# Shaping a minibinder against the ribonuclease P protein

The target is the protein component of ribonuclease P from Eubacteriales, part of the enzyme that trims precursor tRNAs.

Target sequence: MSKVLTLKKRKNFRQVYKYGFFVSNRLLVLYFLKNKENKKGHFGFVVSKKVGKAVVRNRLRRLLKEVCRLNEAIFPKDYNIVILARKGAAKESYHSLKMCLLKLSKNAQEKGGFNVN

Starting binder, 63 residues: DEREEIRRLVRKIRRYLRKLNGPQRGEYRNEVRSAANSSDKEDGIDMLEDILYAVEIIEEDDD

Co-folded model of the target and the binder:
Amino acid sequence: MSKVLTLKKRKNFRQVYKYGFFVSNRLLVLYFLKNKENKKGHFGFVVSKKVGKAVVRNRLRRLLKEVCRLNEAIFPKDYNIVILARKGAAKESYHSLKMCLLKLSKNAQEKGGFNVN
Amino acid sequence: DEREEIRRLVRKIRRYLRKLNGPQRGEYRNEVRSAANSSDKEDGIDMLEDILYAVEIIEEDDD
């Protein structure tokens, strides 16, 4: 039922890369930028070209979007978040990606000094 | 040679980072150092390439 709001413009991705903080591991890089005035944040999904051909990358992008849609609670509500899938993520399952995102979100909370509900 | 590729990538990324204004330059520098010193050199190169992509995107905002 819930719908993930997505970043639409390259300019918005650039702002997250330029001013946001990030955490990473072998599978993913997560970038976080707080939205002005507590506006609801949007997600950007980027898949490294090293992951594979367009069909593989599009599948992984859709999979990551679905993980975020079903697990919004692990992310702060008022941040724009860019999720970059690294080469290591190419063949990972829904569950593996969910656990990775959960772990990275916890690391980001410590680094950024925020909490999720 | 993986070590030579690492050095090349680090040099290129650092050129972009010198142009950055703001607190995130330190965050990128830390990640570059970690990737360059990775015991898994292939993973380190992969991470450096992902960092390069990000800093290239940042520079493109001057149009």

The target site combines a helical stretch carrying R10, R14, Y17, K18 and Y19, strand residues including F22, V29 and L84, and the basic side chains K50, R86 and K87. The binder meets it mainly through helices 2 and 3. All structures and binding effects described here are computed, not measured in a laboratory. Each design is built on the current lead, the best so far, and compared with it.

## Design 1: D1S

D1S leaves predicted binding about the same. Neither aspartate nor serine at the binder's first position keeps a steady contact with the target. The starting design remains the lead.

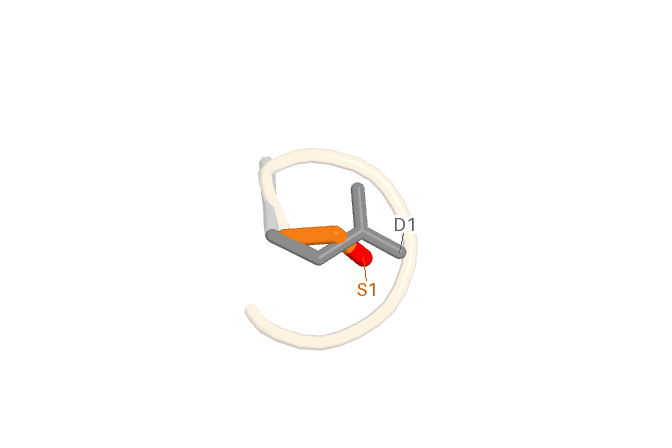
D1S, with the old side chain gray and the new one orange; target residues, blue in these close-ups, are too distant to appear. Only one of the repeated predictions is pictured each time, with dashes for its possible hydrogen bonds; a bond that most other predictions lack is treated as absent in the text.

## Design 2: Q24D+Y53F

Q24D+Y53F is strongly disfavored by the calculation. In helix 2, binder Q24 hydrogen-bonds to the backbone of target Y19 and rests against Y19 and G20. In helix 3, binder Y53 only grazes target Y17 and V46. The altered binder cannot be placed reliably, and the effects of the two swaps cannot be separated.

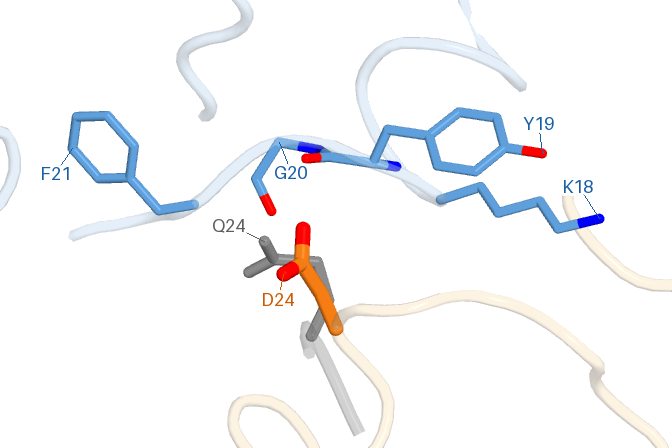
Q24D beside target K18, Y19, G20 and F21.

## Design 3: Q24E

Q24E is predicted to diminish binding sharply, and again no dependable complex emerges. Glutamate matches glutamine in size but is negatively charged and cannot donate a hydrogen bond. Like aspartate, it is probably a poor neighbor for the target's backbone carbonyls.

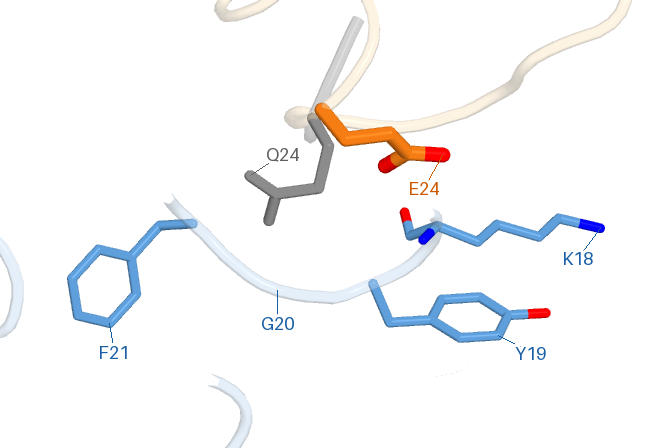
Q24E beside target K18, Y19, G20 and F21.

## Design 4: Q24S

The calculation strongly favors Q24S. Serine hydrogen-bonds to the backbone of target K18 instead of Y19, and binder Y28 gains contact with target Y31. A short, neutral donor may let helix 2 settle closer. This design becomes the current lead.

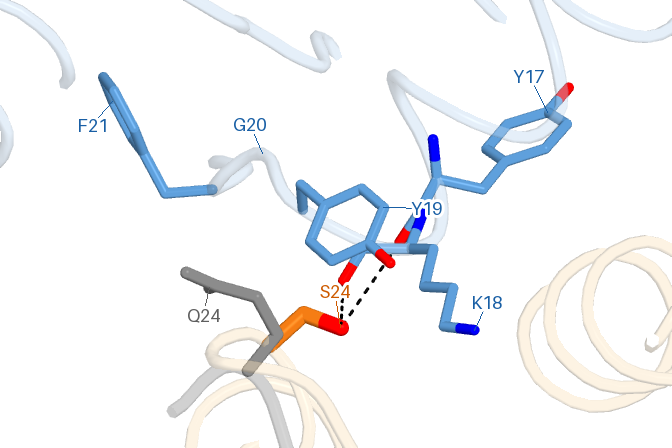
Q24S with target residues Y17 through F21.

## Design 5: I58M

I58M brings a large predicted loss of binding. Both side chains lie against target Y17 and K18 from helix 3, and binder E60 even gains a salt bridge to target R14. These contacts do not explain the loss, though flexible methionine may fit less snugly than isoleucine.

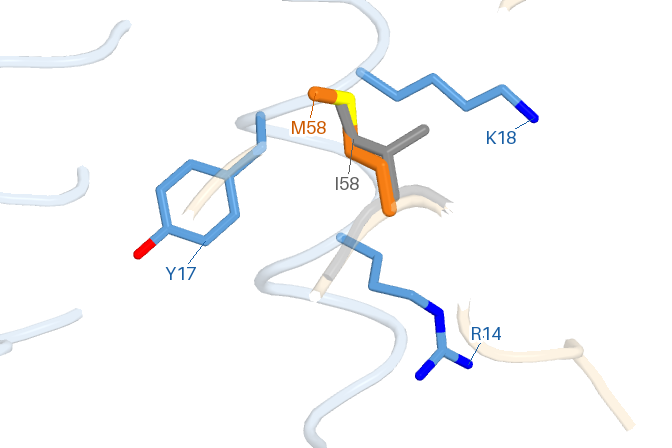
I58M near target R14, Y17 and K18.

## Design 6: E27Q+D61E

E27Q+D61E is predicted to boost binding. Binder residue 27, in helix 2, stays against target F22 and trades a salt bridge with K111 for a hydrogen bond to the F22 backbone, which an amide can donate. Binder residue 61 touches target R14 before and after. Neither swap can be credited alone, and both pass into the current lead.

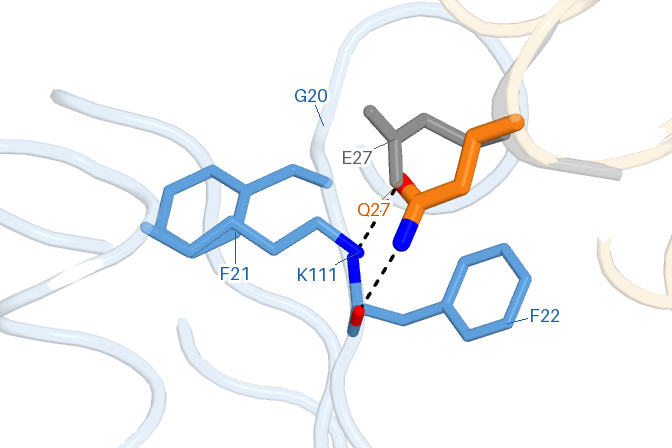
E27Q among target G20, F21, F22 and K111.

## Design 7: D46E+I58V

D46E+I58V is heavily disfavored by the calculation. In helix 3, binder D46 forms salt bridges with target K50 and R86, and its backbone hydrogen-bonds to K50. The longer glutamate merely leans on target K87, and binder D50 also loses its bridge to K50. Valine keeps isoleucine's contacts with target Y17 and K18. The disrupted charge network is a plausible cause, but either swap could contribute.

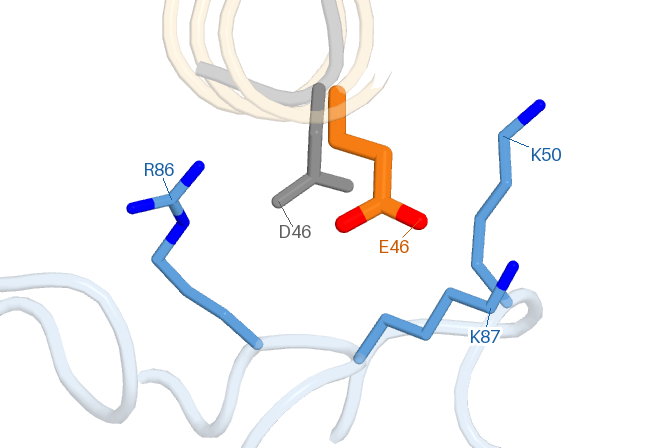
D46E near target K50, R86 and K87.

## Design 8: Y28F

Predicted binding falls steeply with Y28F. The ring, in helix 2, still meets target F22 and Y31, but removing its hydroxyl removes a hydrogen bond to the backbone of target Y17. New backbone hydrogen bonds involving binder S24 and E60 do not compensate, suggesting that the hydroxyl is an important anchor.

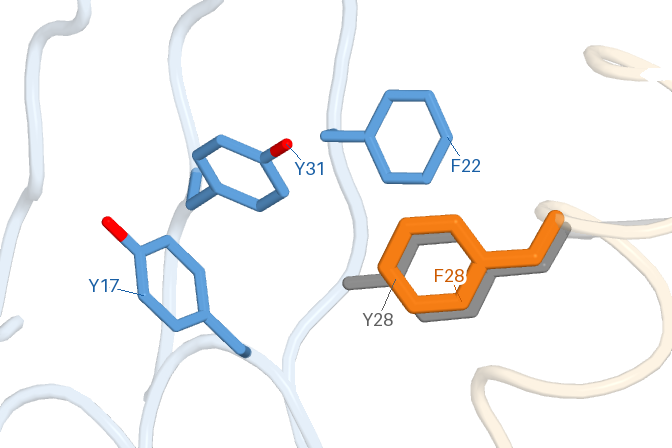
Y28F with target Y17, F22 and Y31.

## Design 9: M47L

M47L is disfavored by the calculation. Methionine reaches from helix 3 to target V29 and R86, whereas leucine touches only R86. The shorter, branched side chain probably leaves a hydrophobic gap over V29.

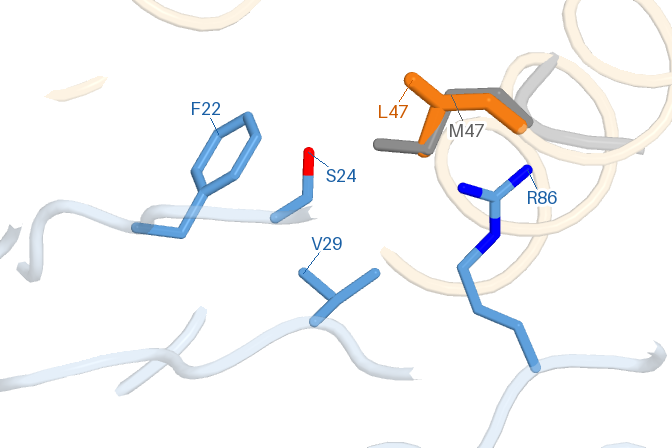
M47L near target F22, S24, V29 and R86.

## Design 10: D46Y

D46Y is predicted to diminish binding greatly. Tyrosine lies against target K87 and hydrogen-bonds to it, but gives up aspartate's links to K50 and R86. Binder D43 also loses its bonds to target R86, and binder D40 its salt bridge to target R26. Together with the glutamate result, this suggests that both charge and short reach matter here.

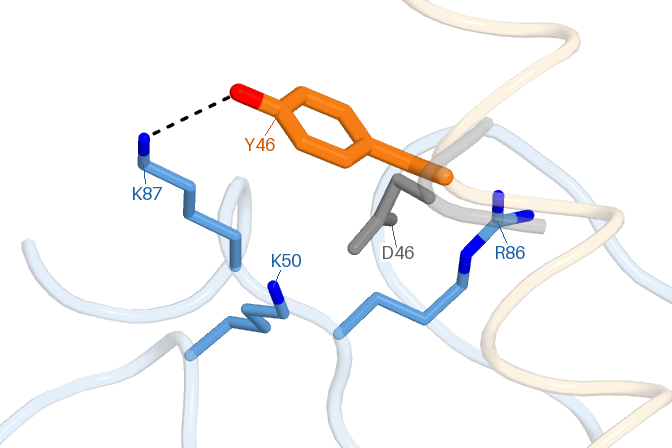
D46Y near target K50, R86 and K87.

## Design 11: S24E+Q27I

The calculation strongly disfavors S24E+Q27I. The swaps remove the binder side chains that hydrogen-bond to the backbone of target K18 and F22, and the complex can no longer be modelled with confidence. Glutamate at 24 has the same effect alone in design 3, so isoleucine's share is unknown.

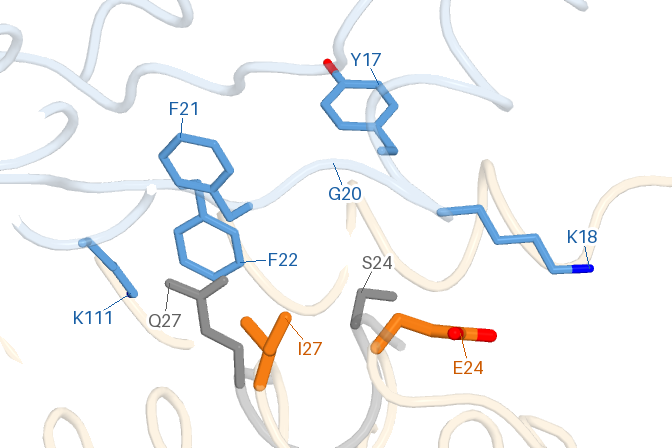
S24E+Q27I with target Y17, K18, G20, F21, F22 and K111.

## Design 12: L20Q+Q27L

With L20Q+Q27L, predicted binding drops markedly. Binder L20, in a loop, rests on target K18, which glutamine hardly reaches. Leucine at binder position 27 contacts target F21 and F22 but cannot hydrogen-bond to the F22 backbone. Binder S24 gains a bond to the backbone of target Y17, while binder D40 loses its bridge to target R26. Either swap may be responsible.

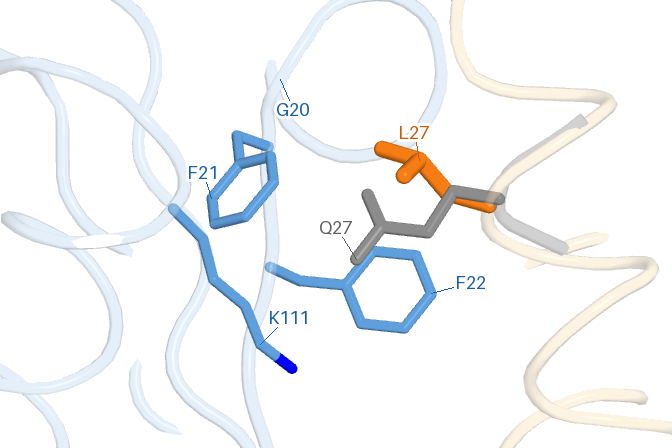
Q27L among target G20, F21, F22 and K111.

## Design 13: P23W+I57Y

P23W+I57Y is roughly neutral in the calculation. At binder loop position 23, contact shifts from target Y19 to G20 and F21. Tyrosine at binder position 57 keeps target R14 and Y17, adds R10 and F13, and hydrogen-bonds to R10 through its backbone. Further polar contacts appear, while binder Y28 parts from target Y31. A broader interface need not be a better one, and the lead is unchanged.

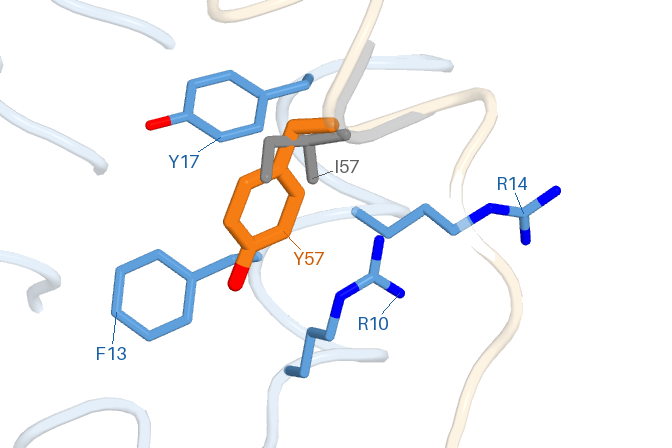
I57Y with target R10, F13, R14 and Y17.

## Design 14: E60N

E60N makes little difference to predicted binding and is not kept. Near the end of helix 3, glutamate forms a salt bridge with target R10, whereas asparagine just brushes R14. That peripheral bridge seems to contribute little, perhaps because water competes for it.

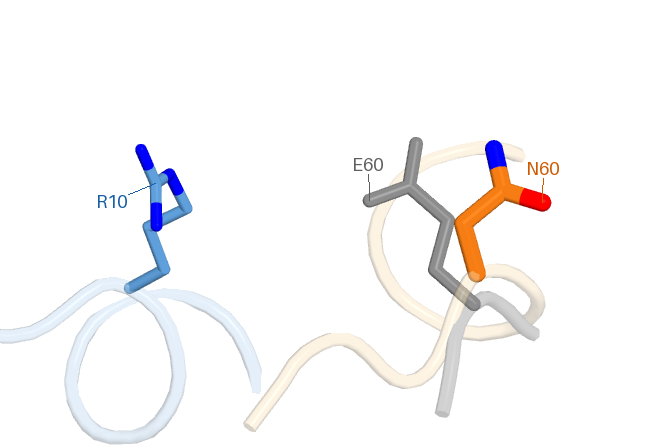
E60N beside target R10.

## Design 15: E31H

E31H is predicted to diminish binding. Both residues touch target F22 from helix 2. Binder Q27 gains a hydrogen bond to target K111, but binder Y28 loses contact with target Y31. The contacts give no clear explanation, although losing a negative charge may be costly against so basic a target.

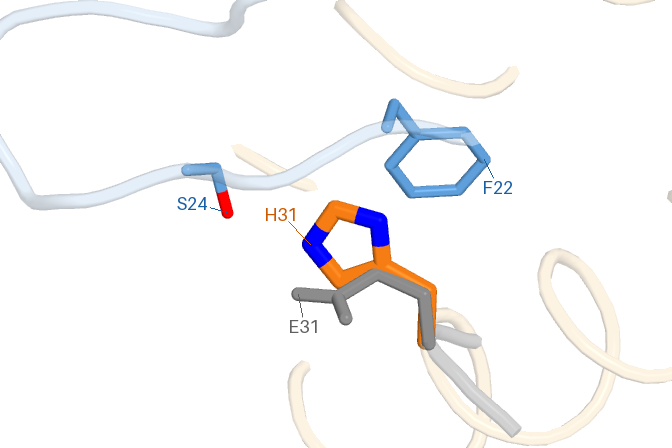
E31H near target F22 and S24.

## Design 16: D46E+E61S

D46E+E61S is disfavored by a wide margin in the calculation. This time glutamate keeps the salt bridge to target R86 and touches K87, but binder residues 46 and 50 again lose target K50. Serine at binder position 61 stays against target R14 and adds a hydrogen bond to it. The repeated loss of K50 points toward D46E, though that swap is never tested alone.

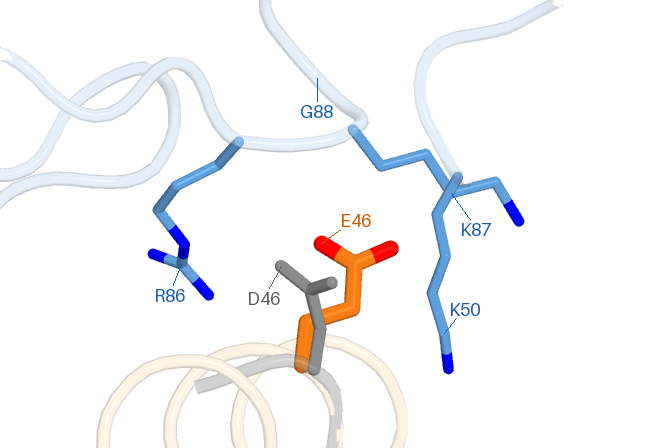
D46E with target K50, R86, K87 and G88.

## Design 17: D50I

D50I is favored by the calculation. In helix 3, aspartate forms salt bridges with target K50 and R86 while touching L84. Isoleucine gives up those bridges and nestles against target V29, L84 and R86. Binder D46 loses its backbone bond to K50 but keeps both salt bridges, and binder Y28 loses contact with target Y31. Covering a hydrophobic patch apparently outweighs these losses, and this design becomes the lead.

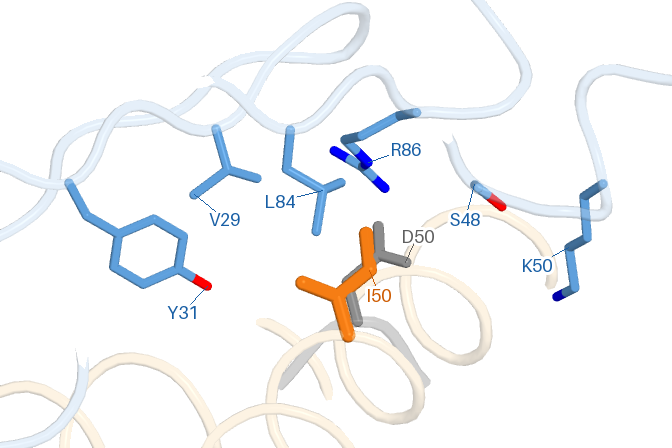
D50I among target V29, Y31, S48, K50, L84 and R86.

## What the target wants from a binder

The best design overall carries Q24S+E27Q+D50I+D61E. Its interface is modelled with confidence, and it is predicted to bind far better than the starting design.

Final sequence: DEREEIRRLVRKIRRYLRKLNGPSRGQYRNEVRSAANSSDKEDGIDMLEIILYAVEIIEEEDD

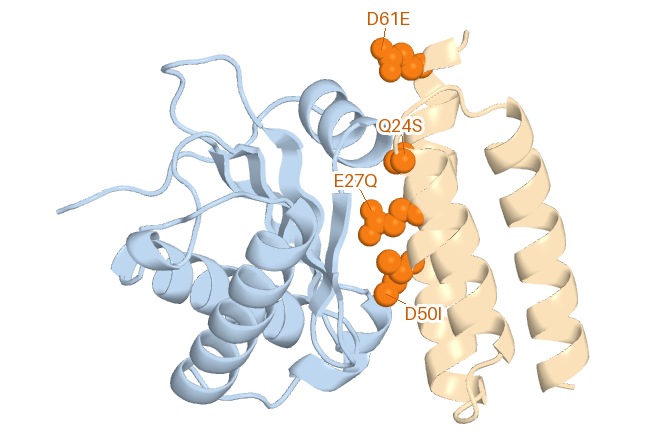
The final complex, with the target pale blue, the binder pale orange and the changed side chains as orange spheres.

Along helix 2, the predictions favor neutral hydrogen-bond donors facing the target's backbone: small serine at binder position 24 for K18, and tyrosine at 28 for Y17. Glutamine at 27 bonds to the F22 backbone, though its support comes only jointly with E61.

Along helix 3, they favor fitted hydrophobic side chains. Binder M47 and I50 cover the target's V29, L84 and R86 patch, and binder I58 rests on target Y17 and K18. Beside that patch, they favor a short acid at binder position 46, bridging target K50 and R86. Binder positions 1 and 60, and possibly 23 and 57, appear more tolerant.

The calculations argue against an acid at binder position 24, phenylalanine at 28, histidine at 31, longer side chains at 46, leucine at 47 and methionine at 58. Although the target is rich in positive charge, the predictions favor acids only where they fit, and a nonpolar side chain where the surface beneath is hydrophobic.